# Side-chain swaps in a nanobody against a helix-turn-helix protein

The starting design was a nanobody modelled against a sigma factor-like helix-turn-helix DNA-binding protein from Acidithiobacillus, with all three CDR loops resting on a largely helical surface. All structures and binding outcomes described here were computed, not measured.

Target: MARSSIIATPTQLAALLKRLRLDHALTQKQLGEKMGLSQERISVIESHPEKLSIDQFLTVLMVLDARMEIRTGSSAVADTGNDEAEPW

Starting design, numbered sequentially: QVQLQESGGGLVQPGGSLRLSCAASGLFAIPLGASWYRQAPGKERELVATTNFLGDETQYADSVKGRFTISRDNAKNTVSLQMNSLKPEDTAVYYCNLRLPVRGGYEDYWGQGTQVTVSS

The predicted pose of the binder on its target:
Amino acid sequence: MARSSIIATPTQLAALLKRLRLDHALTQKQLGEKMGLSQERISVIESHPEKLSIDQFLTVLMVLDARMEIRTGSSAVADTGNDEAEPW
Amino acid sequence: QVQLQESGGGLVQPGGSLRLSCAASGLFAIPLGASWYRQAPGKERELVATTNFLGDETQYADSVKGRFTISRDNAKNTVSLQMNSLKPEDTAVYYCNLRLPVRGGYEDYWGQGTQVTVSS
């Protein structure tokens, strides 16, 4: 079952990355082993994800089995409320 | 399909230089890591140089520190190894390795290797 999150601030982004890691039952060290990074570098990324470039951020999402969707105002009229995001 | 092709190997005299290049095709994401390994006859494959996901840290085998430099160019999908002050002990087949993200994890990709021979 797909989940989605609204992200408007760097603090919300940091919370999302931590939640995604924990949803996979990964420690920061274990995620680092997947990413080729130390635990300390993962901790910094989770605290300050706004310092990642866009391609780095998208790569982190891929490793965590997540994807970014952008919703625009043009589709607001057709909101059904139960649509699921397609997995990668 | 992701494919890696090494180039730049050859025969060189001791003290000489070579620049190896690894061209990647079919990439769908930036690599999590890029590395060069080498294998001399009768020896196990050993790590020579590696660079991390962020591009801000590199590590080298002790035997090549100060002589070899790894670099990667994500825009050109290439990884290079500049080898200076070459010694006969550097003779080996050199392999490029990329670790790529996949959904929920990663996969390692390898090239076919390029021969470097250092001989007087």
């Amino acid at each position: 079952m797909a989940r989605s999150s609204i992200i408007a601030t760097p603090t919300q982004l940091a919370a999302l990355l931590k939640r995604l890691r924990l949803d996979h039952a990964l420690t920061q060290k274990q995620l680092g082993e997947k990413m080729g990074l130390s635990q300390e570098r993962i901790s910094v990324i989770e605290s300050h994800p706004e310092k990642l470039s866009i391609d780095q951020f998208l790569t982190v999402l891929m490793v965590l089995d997540a994807r970014m969707e952008i919703r625009t105002g043009s589709s607001a009229v057709a909101d059904t409320g139960n649509d699921e995001a397609e997995p990668w | 399909q992701v494919q890696l092709q090494e180039s730049g190997g050859g025969l060189v005299q001791p003290g000489g230089s070579l620049r190896l290049s690894c061209a990647a095709s079919g990439l769908f994401a930036i690599p999590l890591g890029a590395s060069w390994y080498r294998q001399a006859p009768g020896k196990e494959r050993e790590l020579v140089a590696t660079t991390n996901f962020l591009g801000d840290e590199t590590q080298y085998a002790d035997s090549v520190k100060g002589r070899f430099t790894i670099s990667r160019d994500n825009a050109k999908n290439t990884v290079s190894l500049q080898m200076n002050s070459l010694k006969p002990e550097d003779t080996a087949v050199y392999y490029c390795n990329l670790r790529l993200p996949v959904r929920g994890g990663y996969e390692d990709y390898w090239g076919q290797g390029t021969q470097v021979t250092v001989s007087s």

At the centre, binder F53 in CDR2 lay against target M35, L37, Q56, T59 and V60. Binder I30 and L32 in CDR1 and P101 in CDR3 extended the packing. Salt bridges joined binder D56 and E57 to target R41, and binder R103 to target D65.

## P101→L

The first candidate, P101→L in CDR3, was predicted to bind more weakly than the start. Proline had rested on target T59 and M62, whereas the leucine variant could not be placed reliably. The compact, rigid ring may have helped shape the loop.

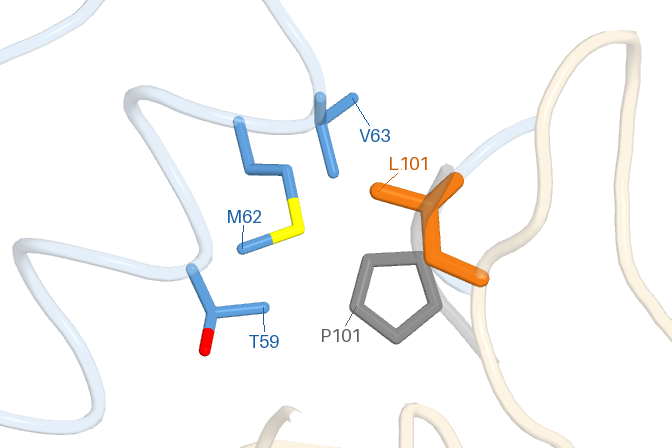
P101→L near target T59, M62 and V63, with the old side chain gray, the new one orange and target residues blue. In every panel, a dashed line is a polar contact in that particular model; the text goes by what most predictions agree on, which may be fewer bonds.

## N52→I + R103→W

Together, N52→I in CDR2 and R103→W in CDR3 were expected to hurt binding. Asparagine had touched target L37, and arginine had formed a salt bridge with target D65 that tryptophan could not make. No dependable pose emerged, and neither swap could be blamed alone.

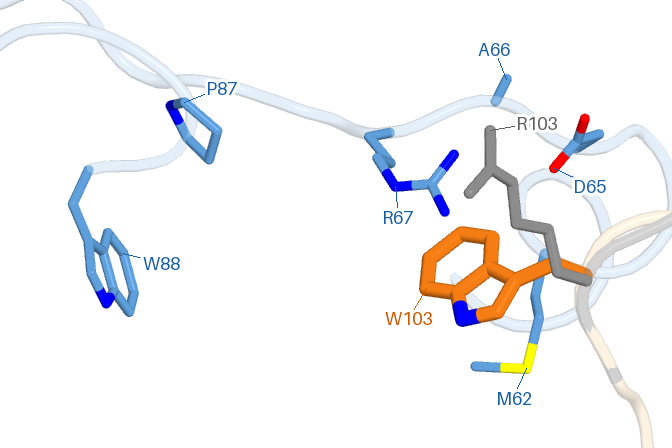
R103→W near target M62, D65, R67 and W88.

## N52→D

With N52→D, the nanobody was less likely to bind, by the model. The swap replaced a neutral amide beside target L37 with a negative charge, possibly unwelcome next to a hydrophobic side chain. The new contacts were uncertain.

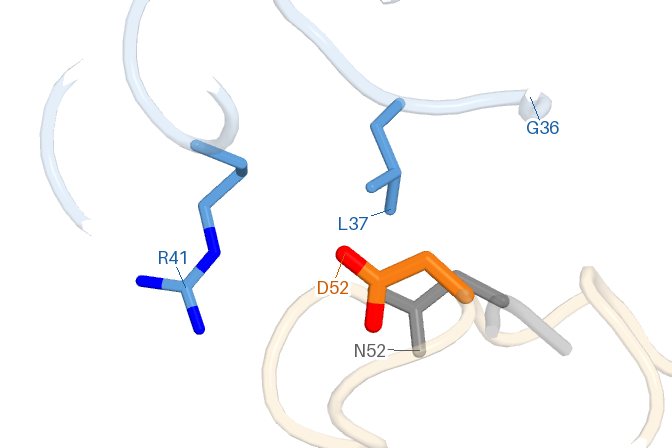
N52→D near target G36, L37 and R41.

## G105→Y

Predicted binding weakened with G105→Y in CDR3. Glycine had only grazed target K34 and V63, and the tyrosine variant found no convincing placement. The loop may have needed glycine's small size or backbone freedom.

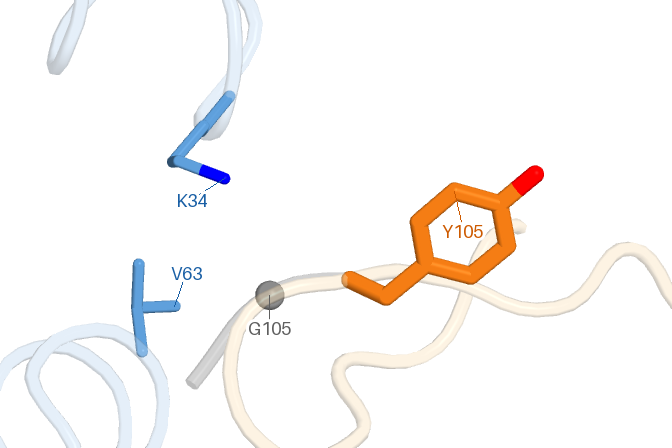
G105→Y near target K34 and V63.

## R99→K

R99→K in CDR3 was expected to help, and this candidate became the best design so far. Arginine had hydrogen-bonded to the backbone of target E33, while lysine made no lasting contact. Binder G104 also lost its backbone bond to target M62, and binder Y106 its packing on target K34. These losses did not explain the gain.

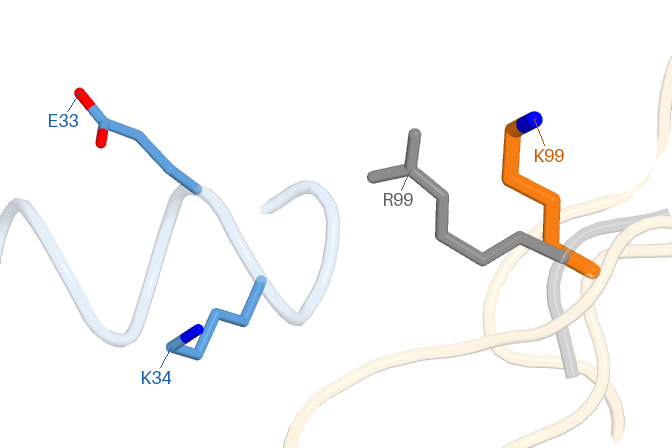
R99→K near target E33 and K34.

## L54→E + G105→K

The candidate adding L54→E in CDR2 and G105→K in CDR3 was predicted to bind far more weakly. Leucine had packed against target L37, and glycine had brushed target K34 and V63. An acid beside hydrophobic surface and a lysine near another positive charge were both plausible costs, but the pose was too uncertain to tell.

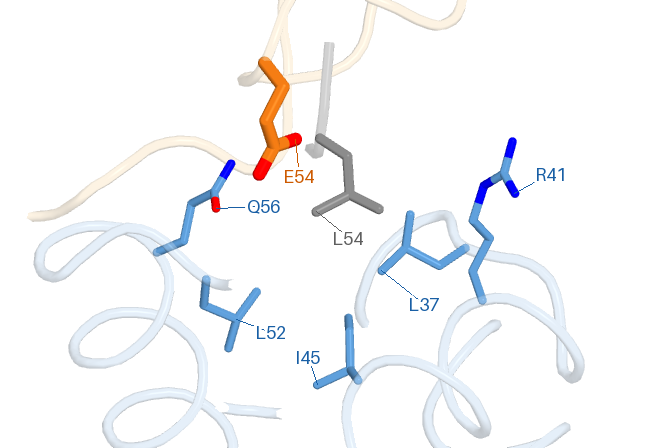
L54→E, laid onto the earlier design's pose, near target L37, R41, I45, L52 and Q56.

## A29→G

A29→G in CDR1 gave tighter predicted binding and was carried forward with K99. Alanine had leaned on target M62, whereas glycine only skimmed target T59. Neighbouring binder I30, however, gained packing and a backbone hydrogen bond with that threonine, and binder Y106 returned to target K34. Removing the methyl group probably let CDR1 settle against the helix.

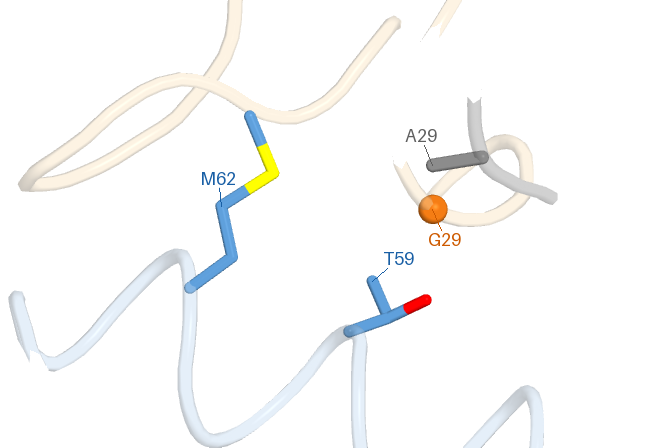
A29→G near target T59 and M62.

## N52→Y

By the model, N52→Y made binding much less likely. Tyrosine kept the contact with target L37 and added G36, while binder L54 and G104 also gained contacts. However, binder F28 left target M62, and binder I30 lost its packing and hydrogen bond with target T59. Extra bulk in CDR2 seemed to unseat CDR1.

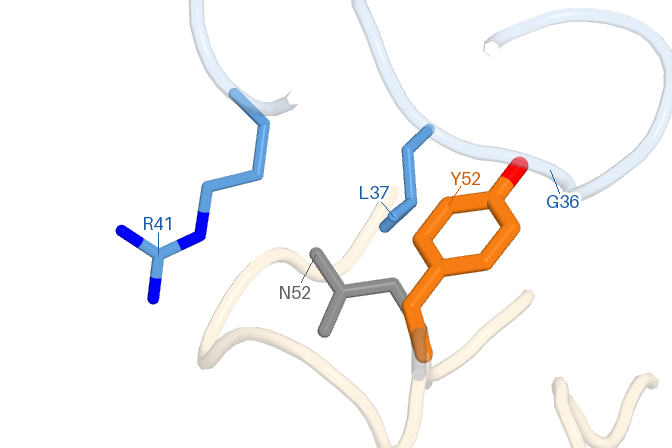
N52→Y near target G36, L37 and R41.

## F28→I + L54→F

The candidate with F28→I in CDR1 and L54→F in CDR2 was predicted to bind more tightly, and both swaps joined G29 and K99 in the best design so far. Isoleucine preserved the contact with target M62. Where leucine had reached target L37 and I45, phenylalanine also reached R41, L52 and Q56. The flat ring plausibly covered this partly hydrophobic patch better, although neither swap was tried alone.

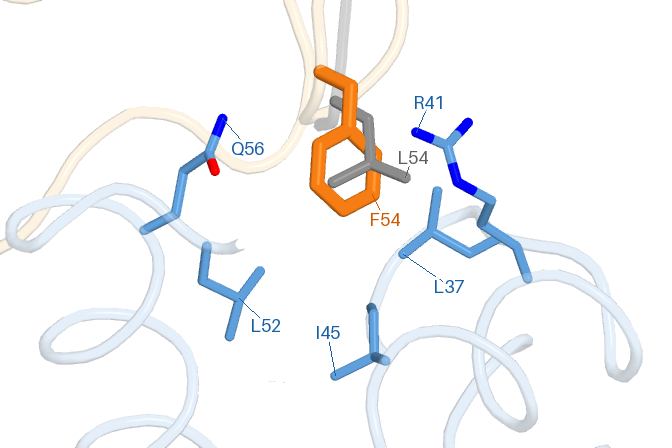
L54→F near target L37, R41, I45, L52 and Q56.

## G104→A + G105→Y

Combining G104→A and G105→Y in CDR3 was expected to hurt. The backbone of binder G104 had hydrogen-bonded to target K34 and V63, while alanine bonded only to the backbone of target M62. Tyrosine merely brushed target V63. Losing both glycines may have reshaped the loop for little packing in return.

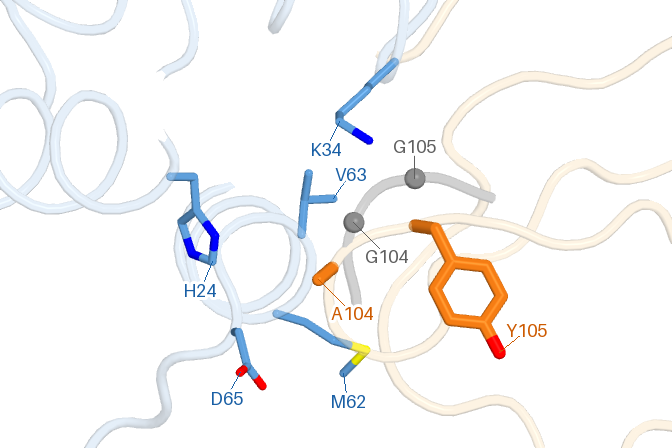
G104→A + G105→Y near target K34, M62, V63 and D65.

## P101→L in a new background

Applied to the best design so far, P101→L was predicted to weaken binding greatly. Proline had again sat on target T59 and M62, and leucine again left the pose unresolved. The preference for proline thus held in both backgrounds.

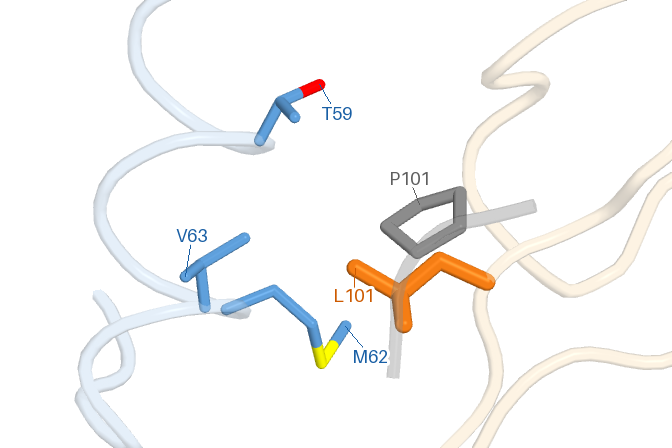
P101→L near target T59, M62 and V63.

## G29→A + F54→L

Reversing two earlier swaps with G29→A + F54→L left the nanobody far less likely to bind, by the model. Alanine regained target M62, but binder I30 lost its backbone bond to target T59. Leucine gave up target L52 and Q56, and new packing of binder D56 on target R41 did not compensate. Either reversal, or both, could have been responsible.

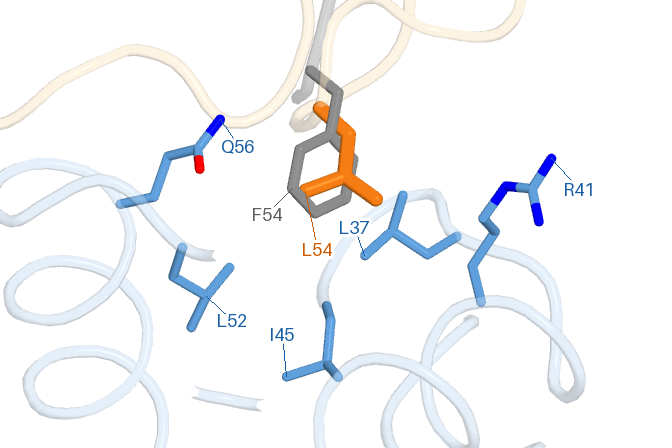
F54→L near target L37, R41, I45, L52 and Q56.

## F54→W

F54→W was expected to hurt considerably. Phenylalanine had fitted among target L37, R41, I45, L52 and Q56, but the tryptophan variant had no trustworthy pose. Its double ring may have been too large for the site.

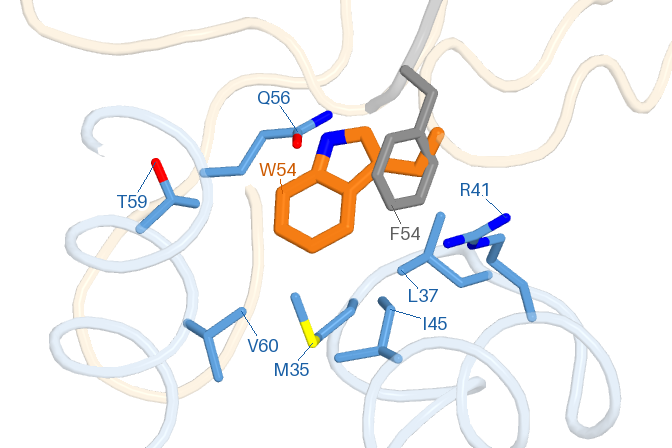
F54→W near target M35, L37, R41, I45 and Q56.

## L32→F

Much weaker binding was predicted for L32→F in CDR1. Leucine had nestled against target M35 and V63, whereas phenylalanine held no stable contact and the nanobody shifted. Despite some new CDR2 and CDR3 contacts, binder I28 lost target M62, and binder I30 lost target D55 and Q56. The ring apparently did not fit leucine's space.

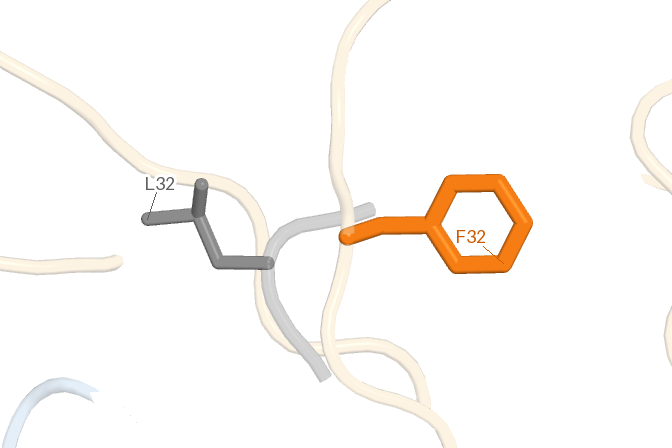
L32→F, with the old binder laid onto the new pose and no target residue close enough to draw.

## F53→N + V102→R

The model made binding far less likely with F53→N in CDR2 and V102→R in CDR3. Phenylalanine's broad packing gave way to a backbone hydrogen bond with target Q56, while binder position 102 stayed in marginal contact. Binder L32 and F54 picked up contacts, but I28 and I30 lost some. Removal of the central hydrophobic ring was the likelier cause, though it was not isolated.

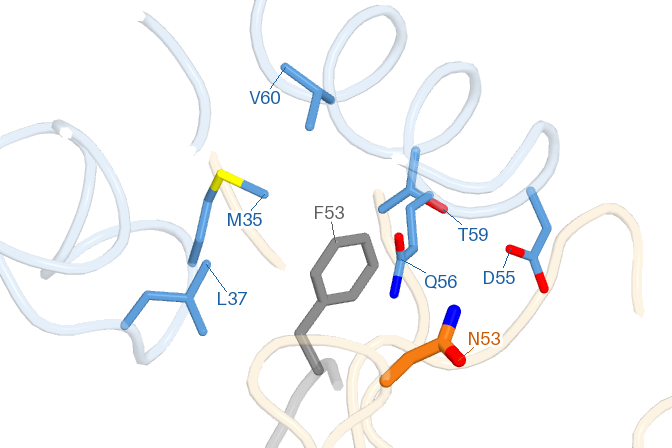
F53→N near target M35, L37, Q56, T59 and V60.

## G29→T

The G29→T candidate was predicted to bind more weakly. Threonine packed against target T59 and M62, which glycine had scarcely reached. As with alanine, more direct contact accompanied a poorer outcome, suggesting that the loop benefited from having no side chain here.

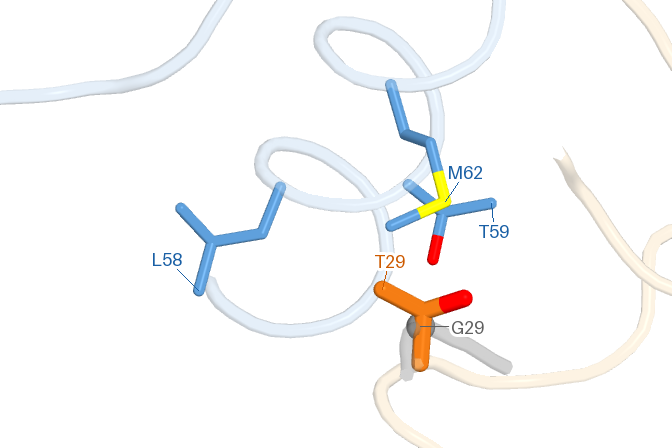
G29→T near target L58, T59 and M62.

## P101→Y

P101→Y was expected to hurt badly. Proline's fit on target T59 and M62 was replaced by an ill-defined arrangement. Like leucine, tyrosine added bulk and removed a backbone constraint, and either change might have mattered.

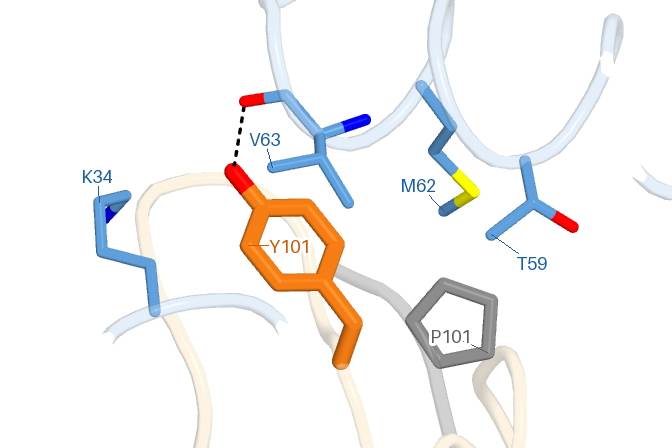
P101→Y near target K34, T59, M62 and V63.

## F54→Y

Predicted binding fell sharply with F54→Y. Tyrosine touched the same target residues as phenylalanine, so the contacts did not account for the result. One possibility was that its hydroxyl became buried without a hydrogen-bond partner.

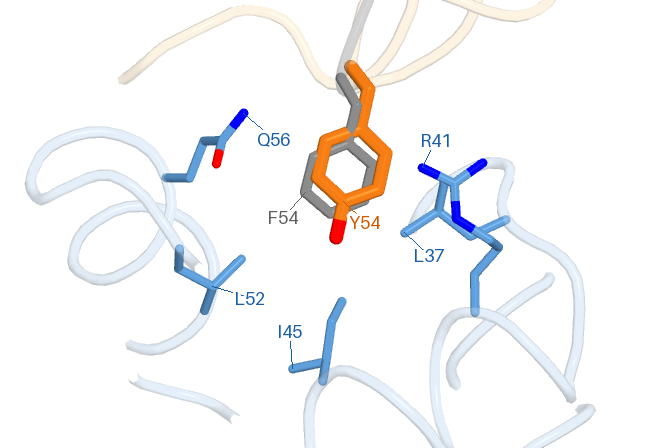
F54→Y near target L37, R41, I45, L52 and Q56.

## I30→T

With I30→T in CDR1, the candidate was less likely to bind, by the model. Threonine kept the backbone bond to target T59 and added a hydrogen bond to the backbone of target D55, while binder G104 gained one with target M62. These apparently did not repay the loss of isoleucine's packing on target D55, Q56 and T59.

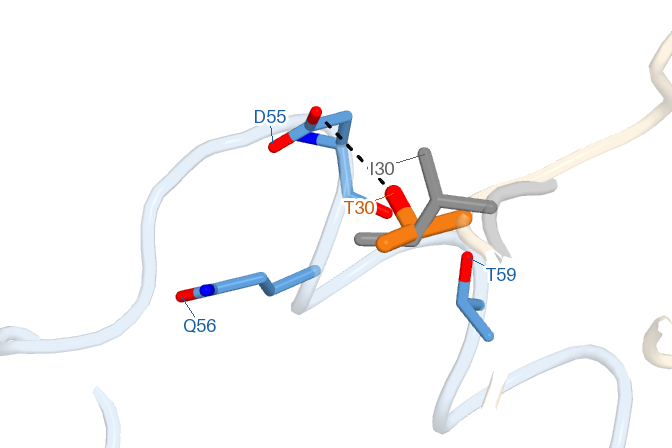
I30→T near target D55, Q56 and T59.

## F28→I + A29→G + L54→F + R99→K

The best design overall carried F28→I + A29→G + L54→F + R99→K. It was predicted to bind far more tightly than the start, and its interface was modelled with confidence.

Final design: QVQLQESGGGLVQPGGSLRLSCAASGLIGIPLGASWYRQAPGKERELVATTNFFGDETQYADSVKGRFTISRDNAKNTVSLQMNSLKPEDTAVYYCNLKLPVRGGYEDYWGQGTQVTVSS

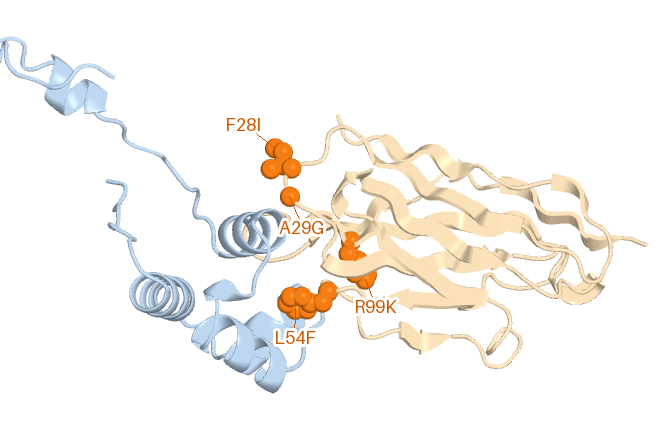
The whole final complex, with the target pale blue, the binder pale orange and side chains that differ from the start as orange spheres.

The predictions favored a closely fitted hydrophobic core, with binder F53 on the patch around target M35, L37 and V60, and binder F54 on the adjoining patch around target I45 and L52. Position 54 was selective even among aromatics, preferring phenylalanine to tyrosine or tryptophan. In CDR1, the favored design had aliphatic side chains: I28 on target M62, I30 on target D55, Q56 and T59, and L32 on target M35 and V63. Glycine at binder position 29 appeared to let that loop's backbone reach target T59.

In CDR3, the predictions favored keeping P101 on target T59 and M62, along with glycines at 104 and 105. Binder Y106 lay on target K34, and lysine was preferred to arginine at binder position 99 for no evident structural reason. Salt bridges from binder D56 to target R41 and binder R103 to target D65 flanked the core, though neither was tested alone.

By the model, the changes to avoid were added bulk at binder positions 29, 32, 101 and 105, the replacements tried for binder N52, and polar groups in place of hydrophobic packing. New contacts elsewhere were not expected to help when they came with a looser hold of CDR1 on the target.